The binder covered a surface of Dictyostelium discoideum putative glycine cleavage system H protein 3 where a hydrophobic strand runs into a short helical stretch, with loops and charged side chains around the rim. The binder itself was a helical miniprotein of 74 residues.

Target sequence: MISNFLKSNNIKNNSPFRSFCTRYSESHEWIKFNHRNKTCTLGITKYASDQLKSIVNINLPDLNSTITRKQPFGNIESTKTVADLFSDVDGKAVLLNSDVIVDPTIVSHSPEDKGWLIKMESNDFESFNKMMTKSEYGQFLKDINKSNV

Starting binder: DEKREMDELFRAYNRAMVDLIRAYKKGEISDKEFVRRFLALYKEMQENPRLRRAADEFEAPGRPILLKLAKKLQ

Here is the predicted structure of the unmutated complex.
């Protein structure tokens, strides 16, 4: 919902100062920052989900644990492999998605919506703003596919 | 103050639900006990508008998949 301040400054809903910006990491996580309650939501991208194939288990951190940038905080187990989970922002794990703990296939079918993994309390905007936009992530995926040739 | 209390209420709800699911998956509680405790938490969410509002603000509304599981186990 657009505030009077945003309207008076002619700022549109898709501005980088909105509560609902999504950014992407090189390890194929997405982070959606909710500025209104200083939380962010983390999940894996569709690309990561496709590479994993059949997800069978998801290991998430304990609630209130510290999530440190570039350190694994959990993992996803599939029929092919185990993939570590990383966050490109520092924070504290304050919510876990109980649905994906019960049914990991939600991450396979809806990785960037219903298949979110954790929500963190975080004010690490500096790190978030260094993450890739959707367009940059799209280009990144093209680049890594070329180097695999 | 009211926003902080709503946030704390939903975080407590989420913790209770996560703890319940983890205990069930580890075999620490029976199907009957899981269903009883899940339905109590689900009822709390359904009957508390503040809890529902907090869930929406965290973009974490309740999911029917857990309700379907509880009904199957009854």
């Amino acid at each position: 919902m657009i505030s009077n301040f945003l309207k008076s400054n002619n700022i549109k809903n898709n501005s980088p100062f909105r509560s609902f910006c999504t950014r992407y990491s090189e390890s194929h996580e997405w982070i959606k920052f909710n500025h209104r309650n200083k939380t962010c939501t983390l999940g894996i991208t569709k690309y990561a989900s496709d590479q994993l194939k059949s997800i069978v288990n998801i290991n998430l951190p304990d609630l209130n644990s510290t999530i440190t940038r570039k350190q694994p905080f959990g993992n996803i187990e599939s029929t092919k492999t185990v993939a570590d989970l990383f966050s490109d922002v520092d924070g504290k794990a304050v919510l876990l998605n109980s649905d994906v703990i019960v049914d990991p296939t939600i991450v396979s079918h809806s990785p960037e919506d219903k298949g979110w993994l954790i929500k963190m309390e975080s004010n690490d905007f500096e790190s978030f703003n260094k993450m890739m936009t959707k367009s940059e992530y799209g280009q990144f995926l093209k680049d890594i596919n070329k180097s695999n040739v | 103050d009211e926003k902080r209390e709503m946030d704390e209420l939903f975080r407590a709800y989420n913790r209770a639900m996560v703890d319940l699911i983890r205990a069930y998956k580890k075999g620490e509680i029976s199907d009957k006990e899981f269903v009883r405790r899940f339905l109590a938490l689900y009822k709390e969410m359904q009957e508390n508008p503040r809890l529902r509002r907090a869930a929406d603000e965290f973009e974490a509304p309740g999911r029917p998949i857990l309700l379907k599981l509880a009904k199957k186990l009854q």

All structures and effects described here were computed, not measured, and may not reflect real binding. Each variant was made from the best design so far, called the reference, and compared with it.

The first variant combined V18I, D19K and F58Y. Binder V18 had rested on target L96 and I101, D19 had no steady partner, and F58 had lain against target T39, L95 and K119. The swaps gave a predicted binder equivalent to the reference. I18 traded target I101 for S98, Y58 kept L95 and K119, and binder E59 lost its salt bridge to target K32, apparently at no net cost.

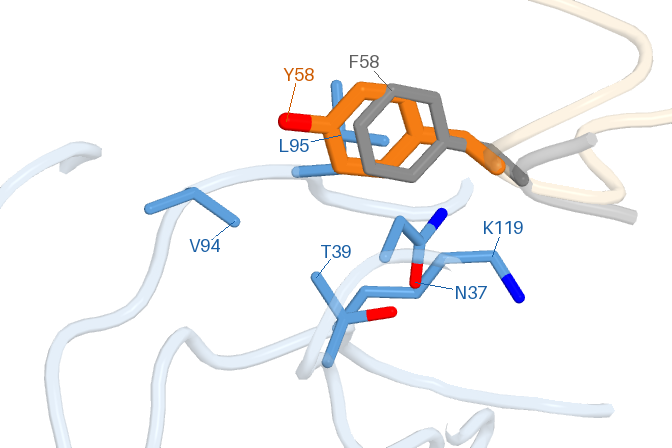
F58Y beside target T39, L95 and K119, with the old side chain gray, the new one orange and target residues blue. Here and below, any dashes link polar atoms that lie close in one sampled model; the discussion ignores those that don't recur across predictions.

R63Y replaced a binder loop arginine that leaned on target D99. It seemed to leave modelled complex formation unaffected. The tyrosine lay on target S98, and the backbone of binder I65 and L66 gained hydrogen bonds to D99, yet one bulky residue apparently served as well as the other.

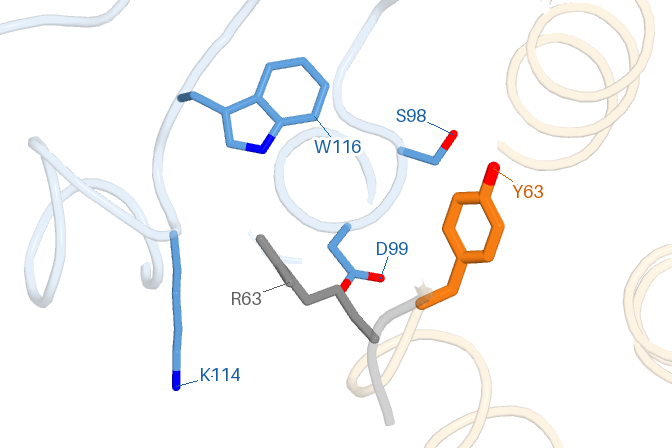
R63Y near target S98, D99 and W116.

E59G removed a loop side chain that touched target F20 and paired with K32. Its computed effect on binding was unfavorable. The binder could not be placed with confidence. Since the salt bridge had earlier been lost without net harm, glycine's flexibility may have mattered more than the missing charge.

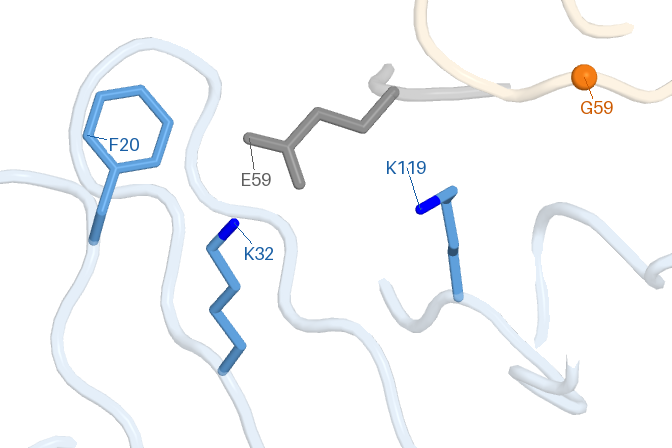
E59G laid onto the reference pose, near target F20, K32 and K119.

I65A shortened a residue in the binder's fourth helix that contacted target D103 and I106. With it in place, the binder was expected to outbind the reference, and the swap was carried forward. A65 settled against target D99 and hydrogen bonded to it through the backbone. Alanine suits a helix better than β-branched isoleucine, which may have eased this approach.

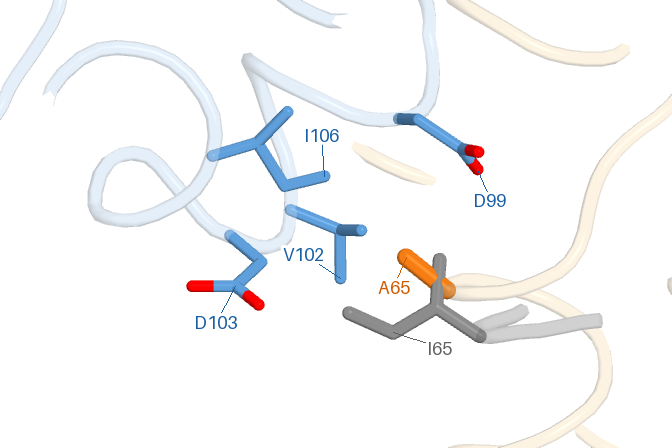
I65A among target D99, V102, D103 and I106.

F10L altered a first-helix residue resting on target L95. It was predicted to leave binding unchanged. Leucine kept that contact, suggesting that the aromatic ring was dispensable.

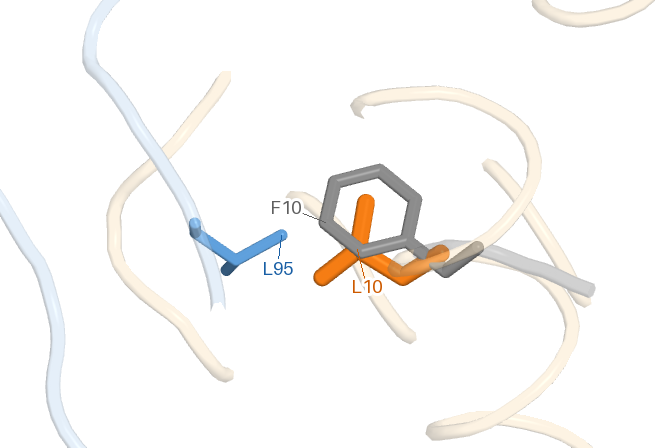
F10L against target L95.

R11W, E59L and L66T came together. Binder R11 had touched target V94 and paired with E121, the E59 backbone had bonded to target K119, and L66 had covered target S98 and V102. The result was a poorer predicted binder than the reference. W11 spread over target N64, K92 and V94, L59 reached W116, and T66 added a side-chain hydrogen bond to D99. These may not have repaid the lost bonds to E121 and K119, though no swap could be singled out.

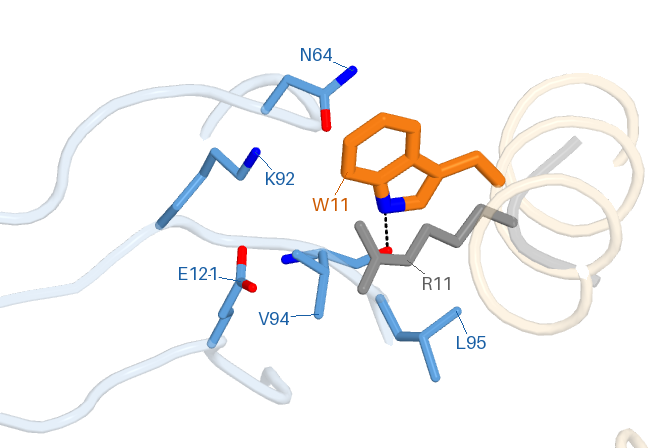
R11W beside target N64, K92, V94 and E121.

R63S trimmed the loop arginine, which now only grazed target D99. The swap seemed to favor modelled complex formation greatly, and this variant became the reference. Serine merely brushed target S98 and D99, but binder P64 came to rest on D99. The small side chain probably made room for its neighbor.

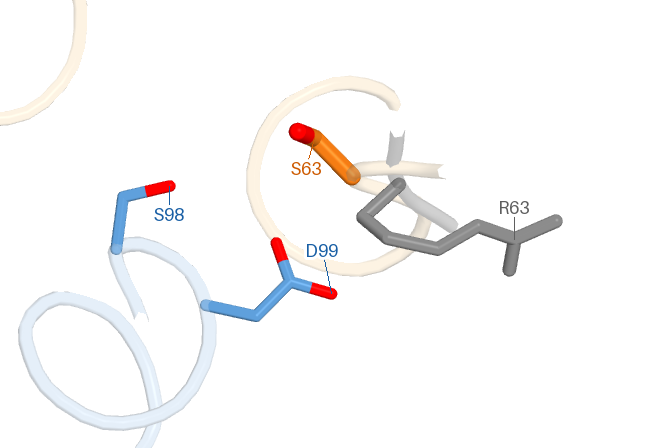
R63S beside target S98 and D99.

Another variant joined K3M, R11F and L66G. Binder K3 had skimmed target R36 and N37, R11 had engaged V94 and E121, and L66 had lain on S98 and V102. The computed effect on binding was favorable, and all three swaps were kept. M3 had no steady partner, F11 covered target V94 and L95, and G66 retained a backbone bond to D99, while binder R4 took over the salt bridge to E121. Covering the hydrophobic strand while preserving an ion pair plausibly helped, but the credit belonged to the set.

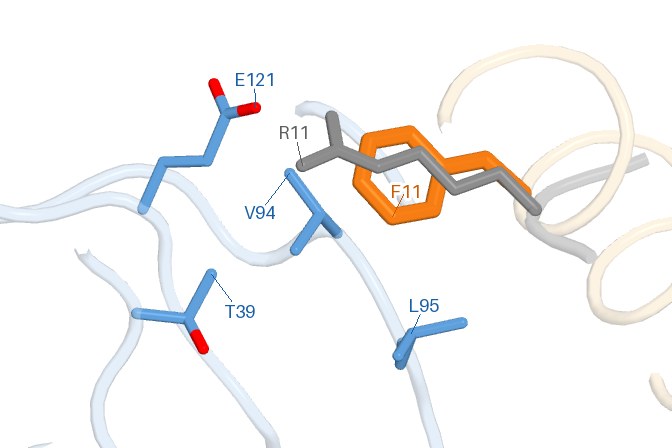
R11F near target V94, L95 and E121.

F10L was tried in this new background, where F10 still touched target L95. The binder appeared to match the reference in predicted affinity. Leucine again held L95, apparently supplying enough hydrophobic surface.

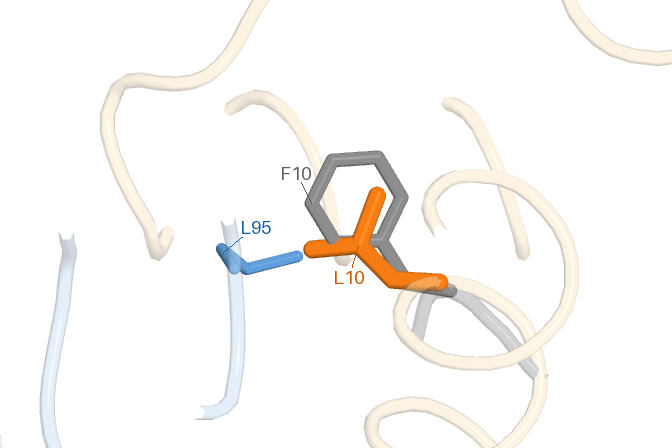
F10L next to target L95.

A65M lengthened an alanine lying against target D99 and V102. No change in binding was predicted. Methionine preserved the backbone bond to D99 and extended to target D103, suggesting that isoleucine's drawback had been shape more than size.

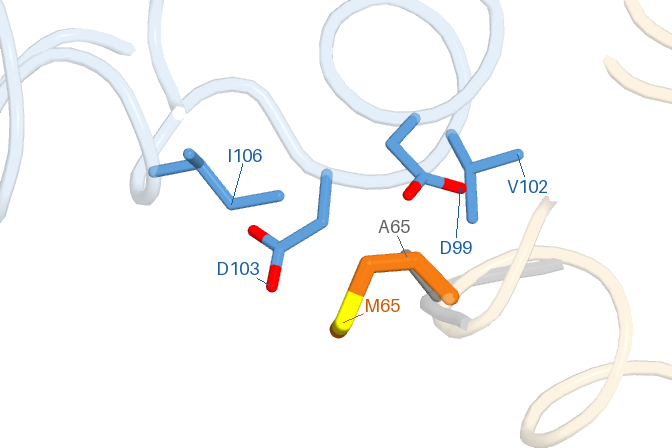
A65M among target D99, V102, D103 and I106.

N14M, F58V and S63N were combined. Binder N14 had hydrogen bonded to the backbone of target L96, F58 had contacted N37, T39 and L95, and S63 had grazed S98 and D99. The swaps made a far poorer predicted binder, with no reliable placement on the target. Methionine cannot reproduce an amide's hydrogen bonding and valine lacks a ring's reach, but the individual contributions remained unresolved.

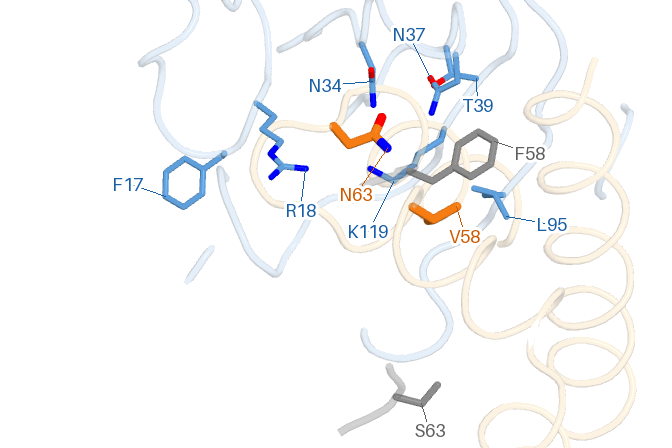
F58V and S63N laid onto the reference pose, with target residues including N37, T39, L95 and K119.

F58G alone removed the third-helix ring from target N37, T39 and L95. It seemed to disfavor modelled complex formation strongly. The backbone bond to target K119 survived, although binder R4 lost its pairing with E121. The ring's packing was probably the main loss, perhaps compounded by a less stable helix.

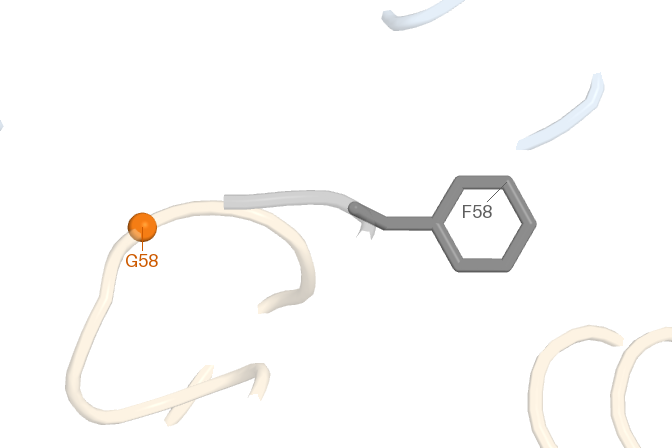
F58G, with the old binder laid onto the new pose and no target residue close enough to draw.

A65K put a charge where alanine had met target D99 and V102. Its computed effect on binding was neutral. Lysine kept those contacts, reached target I106 and formed a salt bridge with D103. Such a pair may gain little more than it costs to draw both charges away from water.

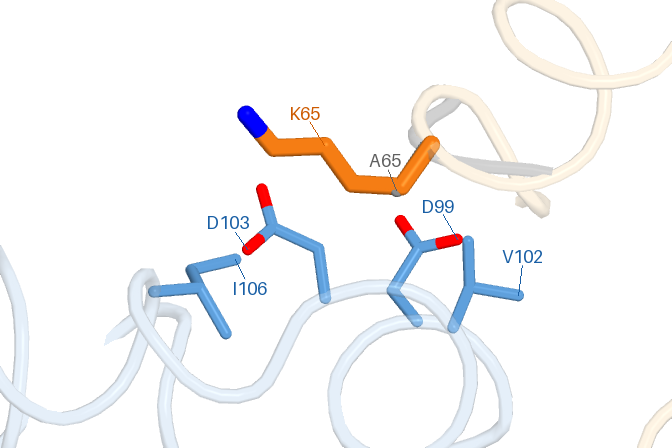
A65K among target D99, V102, D103 and I106.

F11Y, A65M and G66H were made together. Binder F11 had covered target V94 and L95, while the backbone of A65 and G66 had bonded to D99. The variant was expected to fall far short of the reference, and its position on the target was uncertain. Because A65M alone had been tolerated, suspicion fell on the added hydroxyl, the histidine's bulk or the combination.

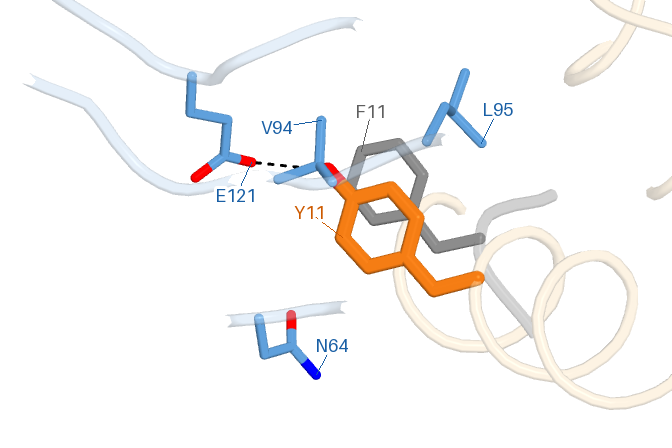
F11Y near target N64, V94, L95 and E121.

A60F enlarged a loop alanine touching target W116. Binding was predicted to stay about the same. The ring also lay on W116 but found no further partner, which may explain why the extra surface earned nothing.

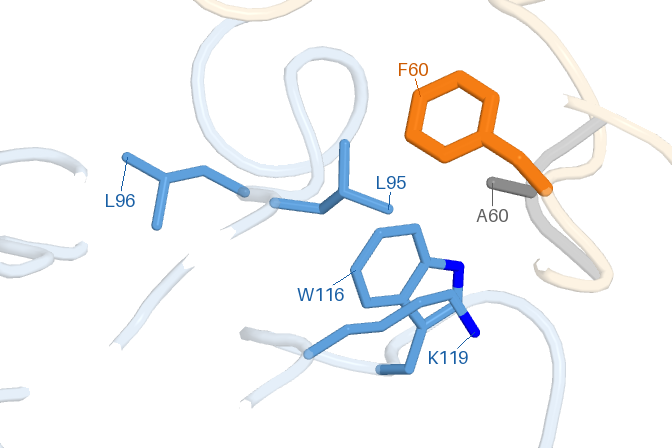
A60F near target L95, L96, W116 and K119.

G62A added a methyl group to a loop residue that scarcely reached target D99. It made an equivalent predicted binder. Binder S63 gained a hydrogen bond to target S98, but the alanine had no steady contact and probably lay outside the working interface.

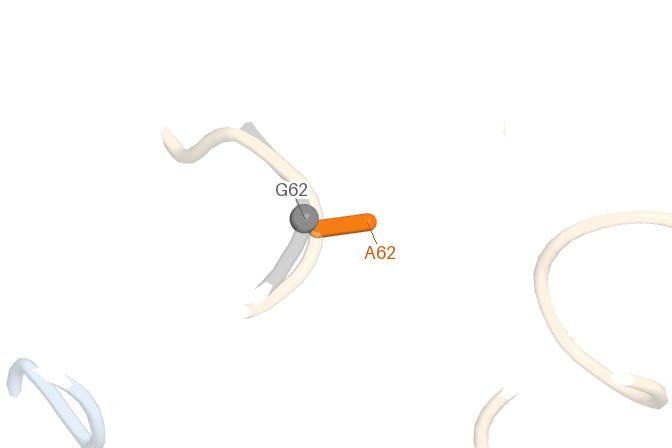
G62A, with no target residue close enough to draw.

F11V shrank the side chain covering target V94 and L95. It seemed to disfavor modelled complex formation. Valine only skimmed that pair, and although binder M6 moved onto them, F58 lost target L95 and R4 lost E121. The larger ring had likely helped to seat the surrounding interface.

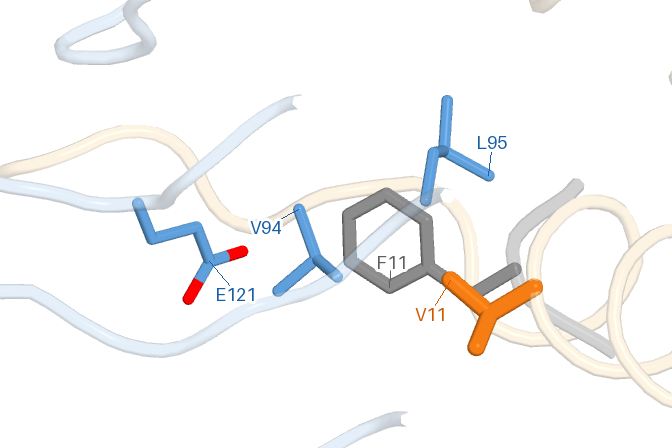
F11V beside target V94, L95 and E121.

S63R restored arginine where serine had lightly touched target S98 and D99. The computed effect on binding was unfavorable. Arginine hardly reached D99, and binder P64 lost its contact there, a change apparently not offset by a new salt bridge between binder E57 and target R36. This again suggested that bulk kept the fourth helix from settling.

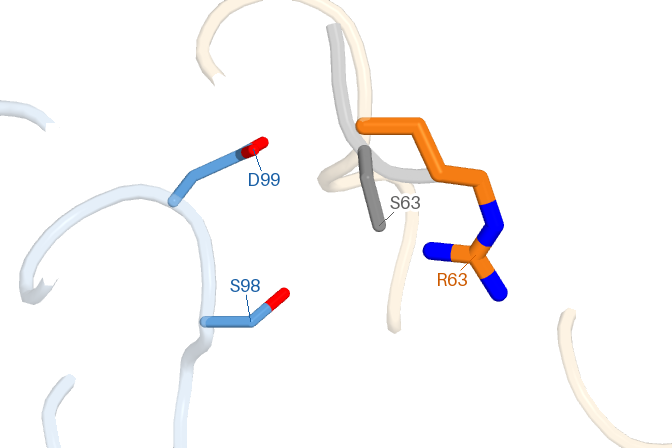
S63R beside target S98 and D99.

F58Y, on its own, added a hydroxyl to the ring lying on target N37, T39 and L95. The binder was expected to match the reference. Tyrosine kept all those contacts and the backbone bond to target K119, so either ring seemed to fit.

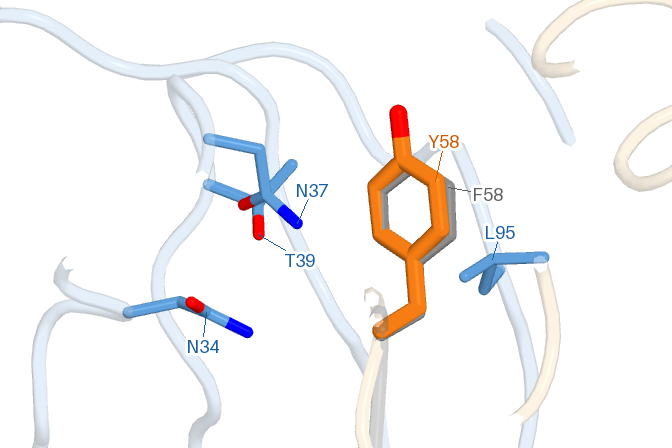
F58Y among target N34, N37, T39 and L95.

The best design overall carried K3M, R11F, R63S, I65A and L66G. It was predicted to bind far better than the start, with a confidently modelled interface.

Its sequence: DEMREMDELFFAYNRAMVDLIRAYKKGEISDKEFVRRFLALYKEMQENPRLRRAADEFEAPGSPAGLKLAKKLQ

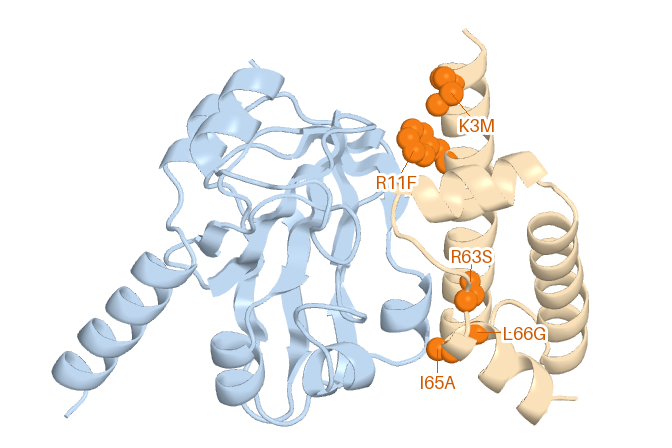
The whole final complex, with the target pale blue, the binder pale orange and side chains that differ from the start as orange spheres.

The predictions favored a binder that covered target V94 and L95 with substantial hydrophobic side chains: phenylalanine at binder position 11, phenylalanine or tyrosine at 58, and phenylalanine or leucine at 10. Binder V18 and I21 extended this cover over target I101, while binder N14, R22 and K25 hydrogen bonded to the target's backbone and R4 paired with target E121, though none of these was varied alone.

Around target D99, the predictions favored close approach by the binder's backbone, with a small serine at 63 and alanine, methionine or lysine at 65. Glycine at 66 was accepted as part of a combined change. They argued against glycine at 58 or 59, valine at 11, arginine at 63 and isoleucine at 65, and offered no reward for extra bulk at 60 or an added salt bridge at 65.